The target is a DUF1064 domain-containing protein from a marine sediment metagenome, possibly one domain of it: MNGKKKYRNTPTYYNGLRFDSKAEGARAQELDMQKHVGAILFWLPQVTFRLGCAENKYRVDFLVVTKEGVRAEDVKGMETAKFKRDKKLWKAYGPCDLWIVRRQAKGWKMDIVEPSNTGQA

The starting design is an 89-residue minibinder: MSEREELRELFRELVELAKEGKPVPPLVQKVLAVVIGYGSPEERAEQFRQVERQIDEGDDRLFGSPGASPEEIKRAKRELKETYRRLVR

Co-folded model of the target and the binder:
Amino acid sequence: MNGKKKYRNTPTYYNGLRFDSKAEGARAQELDMQKHVGAILFWLPQVTFRLGCAENKYRVDFLVVTKEGVRAEDVKGMETAKFKRDKKLWKAYGPCDLWIVRRQAKGWKMDIVEPSNTGQA
Amino acid sequence: MSEREELRELFRELVELAKEGKPVPPLVQKVLAVVIGYGSPEERAEQFRQVERQIDEGDDRLFGSPGASPEEIKRAKRELKETYRRLVR
Repeated sequence: MNGKKKYRNTPTYYNGLRFDSKAEGARAQELDMQKHVGAILFWLPQVTFRLGCAENKYRVDFLVVTKEGVRAEDVKGMETAKFKRDKKLWKAYGPCDLWIVRRQAKGWKMDIVEPSNTGQA
Repeated sequence: MSEREELRELFRELVELAKEGKPVPPLVQKVLAVVIGYGSPEERAEQFRQVERQIDEGDDRLFGSPGASPEEIKRAKRELKETYRRLVR
């Protein structure tokens, strides 16, 4: 492919926080702006969930808390076999919606993974 | 109750309190404790620094009762950070 690799290249820093890619750092800046204007309550970076059992760990890039609800976000530059598996586990066991966020030339594109209710006890 | 269901319940409580204008910090503490306990020590330490910043910079309305004084809000933010610090240890 022309140019850069299809997956994360270089760590990026924002307000002393380390991110795995420039896109993740840019998303954190966007979330901080949303927090500043009151659109979200707060966010947490790099949150790990257990999906079904202790061995099935999935780290989302952000957990975002709003007055309307809580969501997880994962900033994607490339889809991998691991991500495809984690997405299936999230659909079965996730505690909230997972937004798959991709940087665009103007803004962001989100695809939403809605967890099913079939994973309830 | 499964961890998934516990998180969903905590998230629901957080949203309801925010809609009613009630203080959020106790439920935020519960959410942080459950979620952060799953990460590695390094992930938790990094998250701790980031959460501290967001609490300090957060909208005052999210960290105190309606009409709370600046001093009361500072105290609430400090207490939340101290609770979180204990949870990350």

The site centres on the target's strand residues Leu41 to Arg50, its Val65 to Val70 stretch, and the loop around its Pro95. Three binder helices meet this surface. Nothing here comes from measurement: every structure and every effect is predicted.

## Glu5→Ile

Binder Glu5, in helix 1, has no lasting contact with the target. Is Glu5→Ile predicted to strengthen the binder's hold?

Result: No, predicted binding gets weaker, and the starting design stays. The variant has no reliable placement on the target, and contacts do not explain the loss.

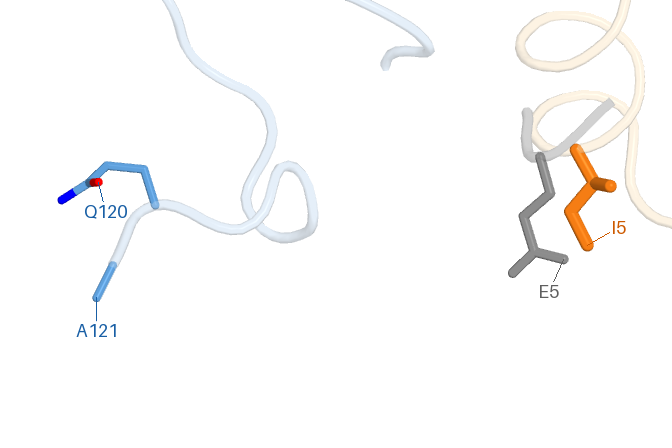
Glu5→Ile near target Gln120 and Ala121, with the old side chain gray, the new one orange and target residues blue. Only one of the repeated predictions is pictured each time, with dashes for its possible hydrogen bonds; a bond that most other predictions lack is treated as absent in the text.

## Arg49→Ile

Binder Arg49, in helix 3, also lacks a steady partner. Is predicted binding lower or higher after Arg49→Ile?

Result: Higher, and this variant becomes the running best. Ile49 rests against target Leu17, so a nonpolar side chain probably suits this spot better than a long, charged one.

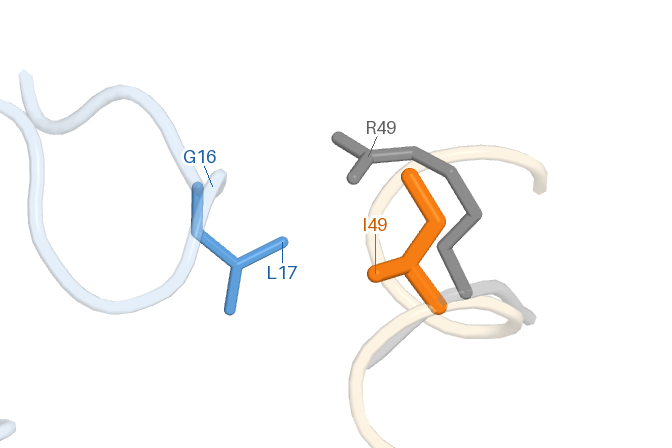
Arg49→Ile with target Gly16 and Leu17.

## Arg8→His

Binder Arg8, in helix 1, lies against target Pro95. Would Arg8→His tighten or loosen the modelled grip?

Result: Loosen it, by a lot, so Arg8 stays. No dependable bound arrangement emerges. Arginine's flexible carbon chain may cover the proline in a way that the shorter, stiffer histidine cannot.

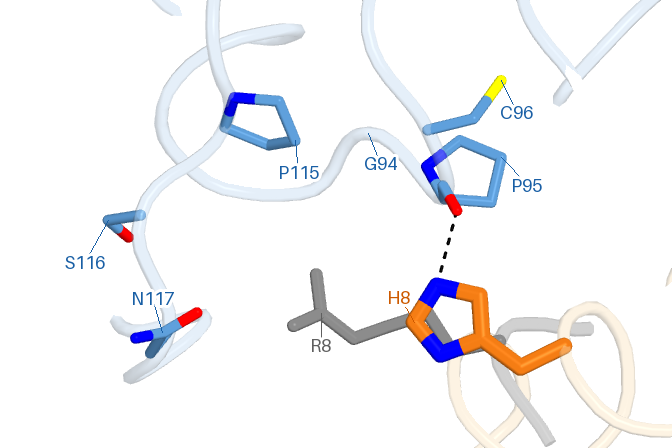
Arg8→His with target Gly94, Pro95, Cys96 and Pro115 to Asn117.

## Gln47→Lys

Binder Gln47, in helix 3, hydrogen-bonds to the backbone of target Gln46. After Gln47→Lys, is the binder expected to attach better than before?

Result: No, it is expected to attach less well, and Gln47 is kept. The variant's position on the target is uncertain. Glutamine can both donate and accept hydrogen bonds while lysine only donates, which may matter beside a strand backbone.

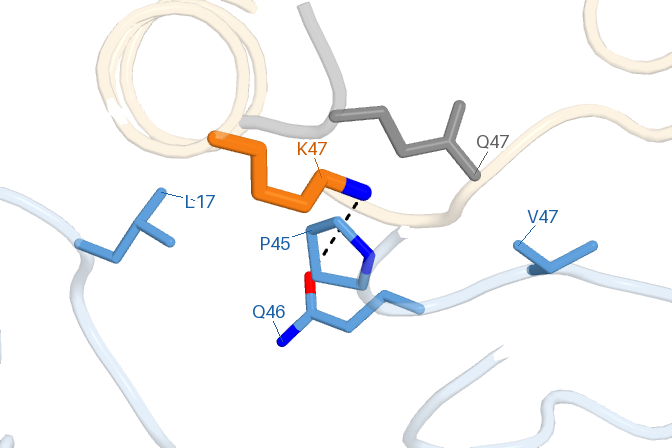
Gln47→Lys with target Leu17, Pro45, Gln46 and Val47.

## Tyr38→Trp

Binder Tyr38, in helix 2, touches target Thr48 and Arg50 and hydrogen-bonds to the latter. Is it correct to say that Tyr38→Trp outperforms the running best in predicted binding?

Result: Incorrect; it underperforms and is dropped. Trp38 meets target Phe49 and Arg50, but the Thr48 contact and the hydrogen bond disappear. The larger ring apparently does not make up for them.

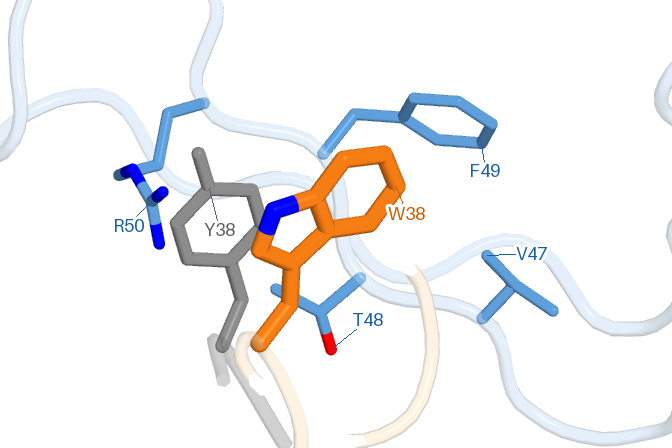
Tyr38→Trp with target Val47, Thr48, Phe49 and Arg50.

## Glu57→Pro

Binder Glu57, in helix 3, forms a salt bridge with target Lys35. Would Glu57→Pro hurt how the binder sticks in the model?

Result: No, likely no real effect, and the running best stands. Pro57 has no steady contact, but binder Asp59 takes over the salt bridge and binder Arg61 bonds to that lysine's backbone, perhaps compensating. Elsewhere, binder Glu3 settles against target Arg50, and binder Gln50 leaves target Leu17.

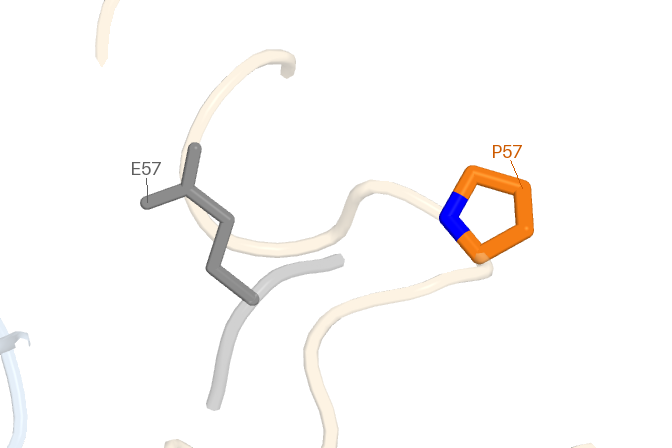
Glu57→Pro, with the old binder laid onto the new pose and no target residue close enough to draw.

## Gly39→Ser

Binder Gly39, in the loop after helix 2, only grazes target Thr48. Does Gly39→Ser strengthen the predicted hold?

Result: No, predicted binding stays roughly where it was, and the mutation is not kept. Ser39 grazes the same threonine, probably adding too little to matter. Binder Arg61 also comes near the similarly charged target Lys67.

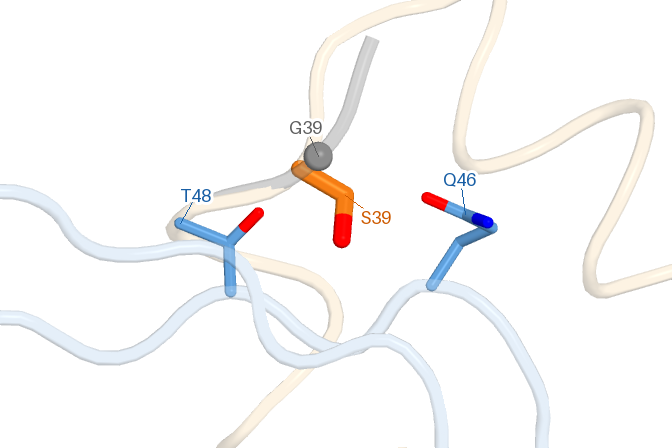
Gly39→Ser with target Gln46 and Thr48.

## Leu7→Glu

Binder Leu7, in helix 1, nestles against target Phe49 and Pro95. Is computed binding lower or higher after Leu7→Glu?

Result: Much lower, so Leu7 remains. The variant finds no convincing docking position. The likely cause is the cost of pulling a charged group out of water and placing it between nonpolar rings.

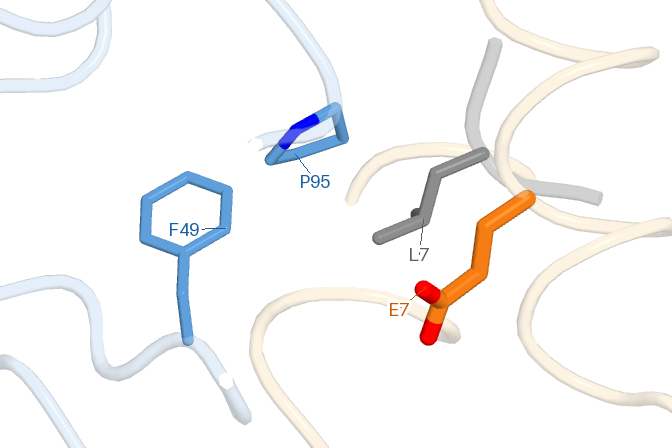
Leu7→Glu with target Phe49 and Pro95.

## Val28→Met

Binder Val28, in helix 2, contacts target Phe42. Would Val28→Met tighten or loosen the predicted grip?

Result: Tighten it, and Met28 joins Ile49 in the running best. The partner is still target Phe42. Methionine is longer and more flexible than valine, so it may mould itself to the aromatic ring more closely.

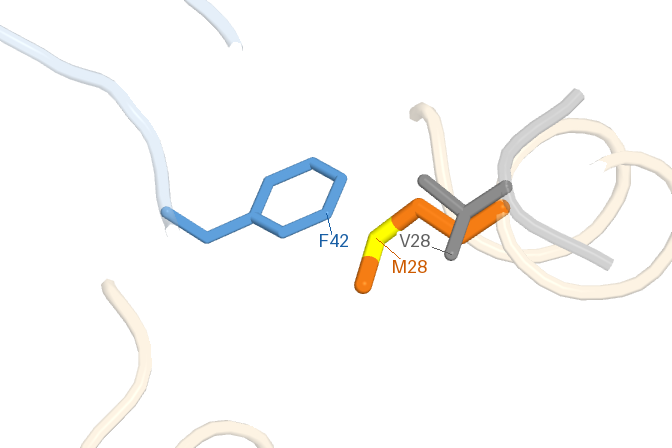
Val28→Met with target Phe42.

## Gln50→Trp

Binder Gln50, in helix 3, sits against target Leu17, Trp43 and Pro45. After Gln50→Trp, does the modelled binder attach better?

Result: No, it attaches less well in the model, and Gln50 stays. Trp50 keeps the same partners, while binder Arg53, Gln54 and Leu62 gain interactions with target Asn15, Lys35 and Leu41, respectively. The contacts leave this loss unexplained.

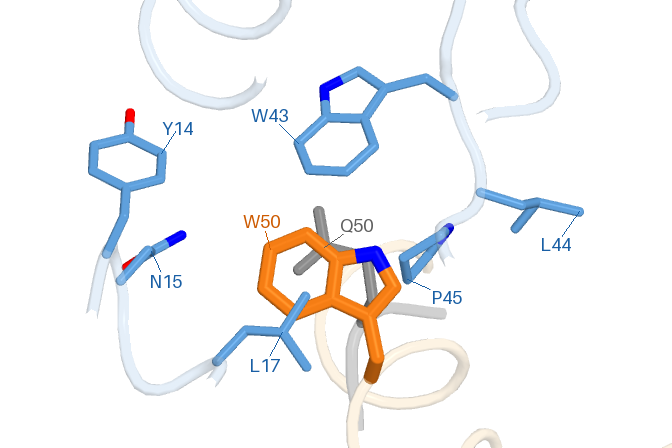
Gln50→Trp with target Tyr14, Asn15, Leu17 and Trp43 to Pro45.

## Glu3→Met

Binder Glu3, at the start of helix 1, makes a salt bridge with target Arg50. Is it correct that Glu3→Met outperforms the running best in computed binding?

Result: Incorrect; it underperforms, so Glu3 is retained. Met3 leans on target Phe49 and Arg50, and binder Leu62 reaches target Leu41. These contacts seem to be worth less than the lost charge pair.

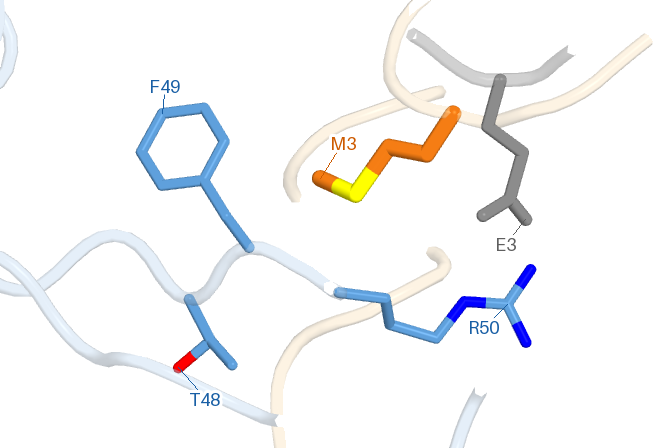
Glu3→Met with target Thr48, Phe49 and Arg50.

## Leu14→Ile

Binder Leu14, in helix 1, touches target Phe42 and Val65. Would Leu14→Ile hurt predicted binding?

Result: No, it should actually help a great deal, and Ile14 enters the running best. Ile14 only brushes target Val65, while binder Ala18 gains contact with target Lys67. Moving the side chain's branch point may let the helix seat better, though the contacts hardly account for so large a gain.

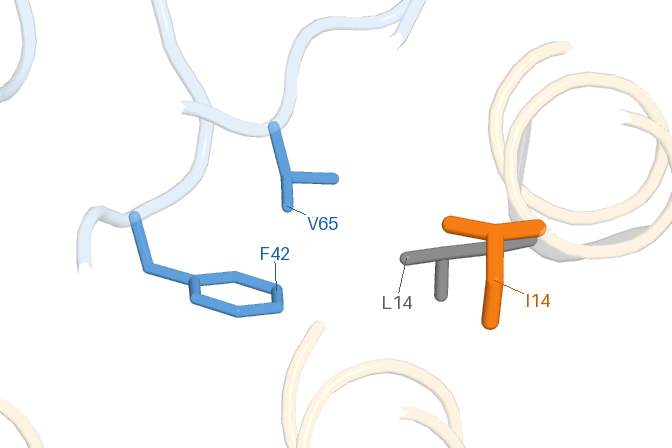
Leu14→Ile with target Phe42 and Val65.

## Met28→Lys

Binder Met28 rests on target Phe42. Is Met28→Lys expected to strengthen the hold?

Result: No, predicted binding gets much weaker, and Met28 stays. Lys28 still touches target Phe42, but brings a positive charge close to target Lys35. The binder shifts: its Val15 and Ala18 leave target Glu68 and Lys67, and its Glu43 loses the salt bridge to target Arg59. Repulsion plausibly contributes, since valine and methionine, both uncharged, fare better here.

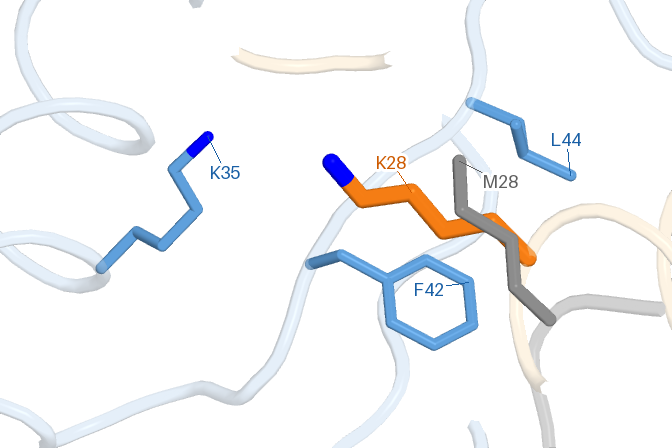
Met28→Lys with target Lys35, Phe42 and Leu44.

## Val31→Pro

Binder Val31, a turn further along helix 2, also meets target Phe42. Is modelled binding lower or higher after Val31→Pro?

Result: Far lower, and the variant is discarded. Pro31 makes no lasting contact, and binder Val24 loses touch with target Phe42 too. Proline cannot donate the backbone hydrogen bond a helix needs, so it probably distorts this stretch.

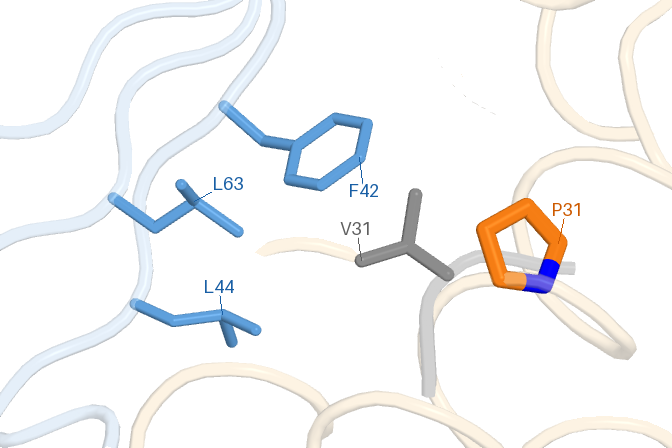
Val31→Pro with target Phe42, Leu44 and Leu63.

## Glu3→Ser

Binder Glu3 still pairs with target Arg50. Would Glu3→Ser tighten or loosen the computed grip?

Result: Loosen it greatly, so Glu3 stays. Ser3 has no steady partner, and a new hydrogen bond from binder Arg8 to the backbone of target Gly94 does not rescue the variant. Both replacements for Glu3 remove the salt bridge; methionine may lose less because it still reaches the target.

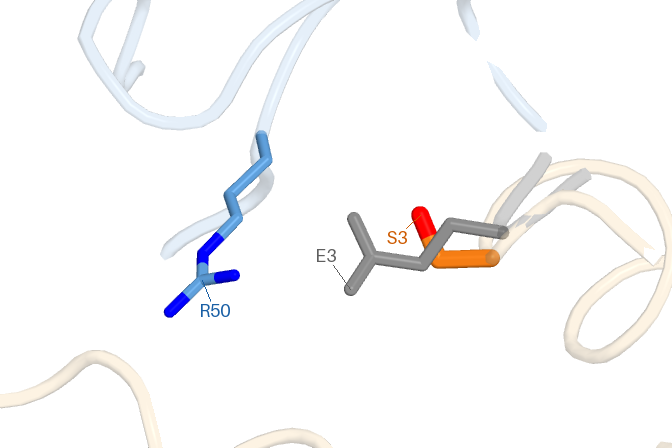
Glu3→Ser with target Arg50.

## Gly39→Met

In the running best, the binder's loop residue Gly39 has no steady target contact. After Gly39→Met, is the binder predicted to attach better?

Result: Yes, it is predicted to attach better, and Met39 is carried forward. It lightly touches target Gln46 and Thr48. Binder Gln54 gains a hydrogen bond to target Lys35, while binder Gln47 loses its bond to the backbone of target Gln46. Methionine's reach may offer what serine's did not, but such faint contacts make this tentative.

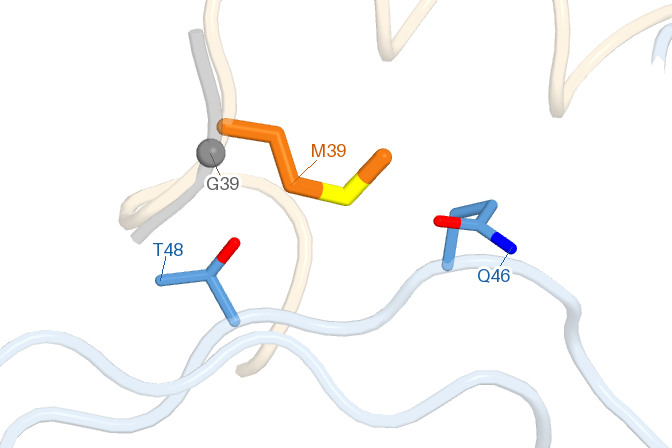
Gly39→Met with target Gln46 and Thr48.

## Phe11→Val

Binder Phe11, in helix 1, fits among target Leu63, Val70, Pro95 and Cys96. Is it correct that Phe11→Val outperforms the running best in predicted binding?

Result: Incorrect; it underperforms by a wide margin, and Phe11 stays. The variant cannot be placed on the target with confidence. Valine is nonpolar too, but probably too small to fill this space.

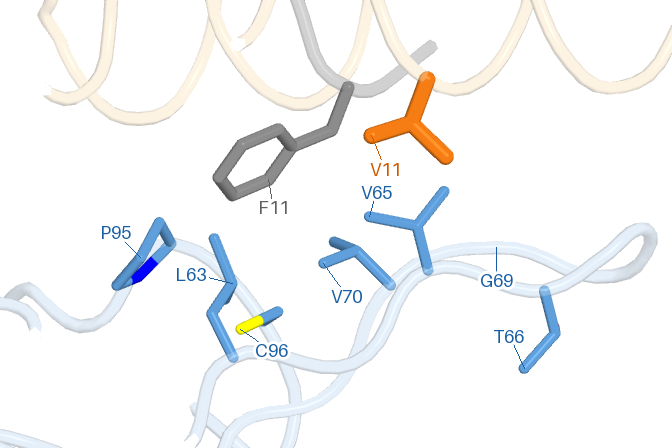
Phe11→Val with target Leu63, Val65, Val70, Pro95 and Cys96.

## What the target asks of a binder

The best design overall carries Leu14→Ile/Val28→Met/Gly39→Met/Arg49→Ile. It is predicted to bind far better than the start, with a confidently modelled interface.

Its sequence is: MSEREELRELFREIVELAKEGKPVPPLMQKVLAVVIGYMSPEERAEQFIQVERQIDEGDDRLFGSPGASPEEIKRAKRELKETYRRLVR

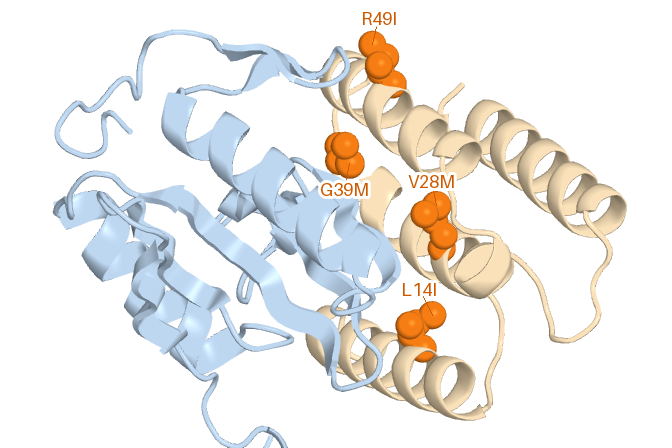
The final complex, with the target pale blue, the binder pale orange and side chains that differ from the start as orange spheres.

The predictions favor nonpolar cover for two target patches. Around target Pro95, they favor a large aromatic ring at binder position 11 and leucine at 7, with the long Arg8 alongside. On target Phe42, they favor uncharged side chains from an unbroken helix 2: binder Val24, Met28 and Val31. Binder Leu32 and Val35 extend this surface to target Leu44 and Val47, though neither was varied.

Around these patches, the predictions favor specific polar partners: an acidic side chain at binder position 3 for target Arg50, tyrosine at 38, and glutamine at 47 and 50 near target Pro45. Binder Arg4 and Gln54 bond to the target's backbone, and binder Glu43 pairs with target Arg59, but their importance is untested.

Binder Ile14, Met39 and Ile49 are favored although none is a firm contact in the final model, so small adjustments beside the interface deserve a try. The predictions argue against charge on the nonpolar patches, proline within helix 2, shrinking binder Phe11, trading away the salt bridge to target Arg50, and tryptophan at binder position 38 or 50.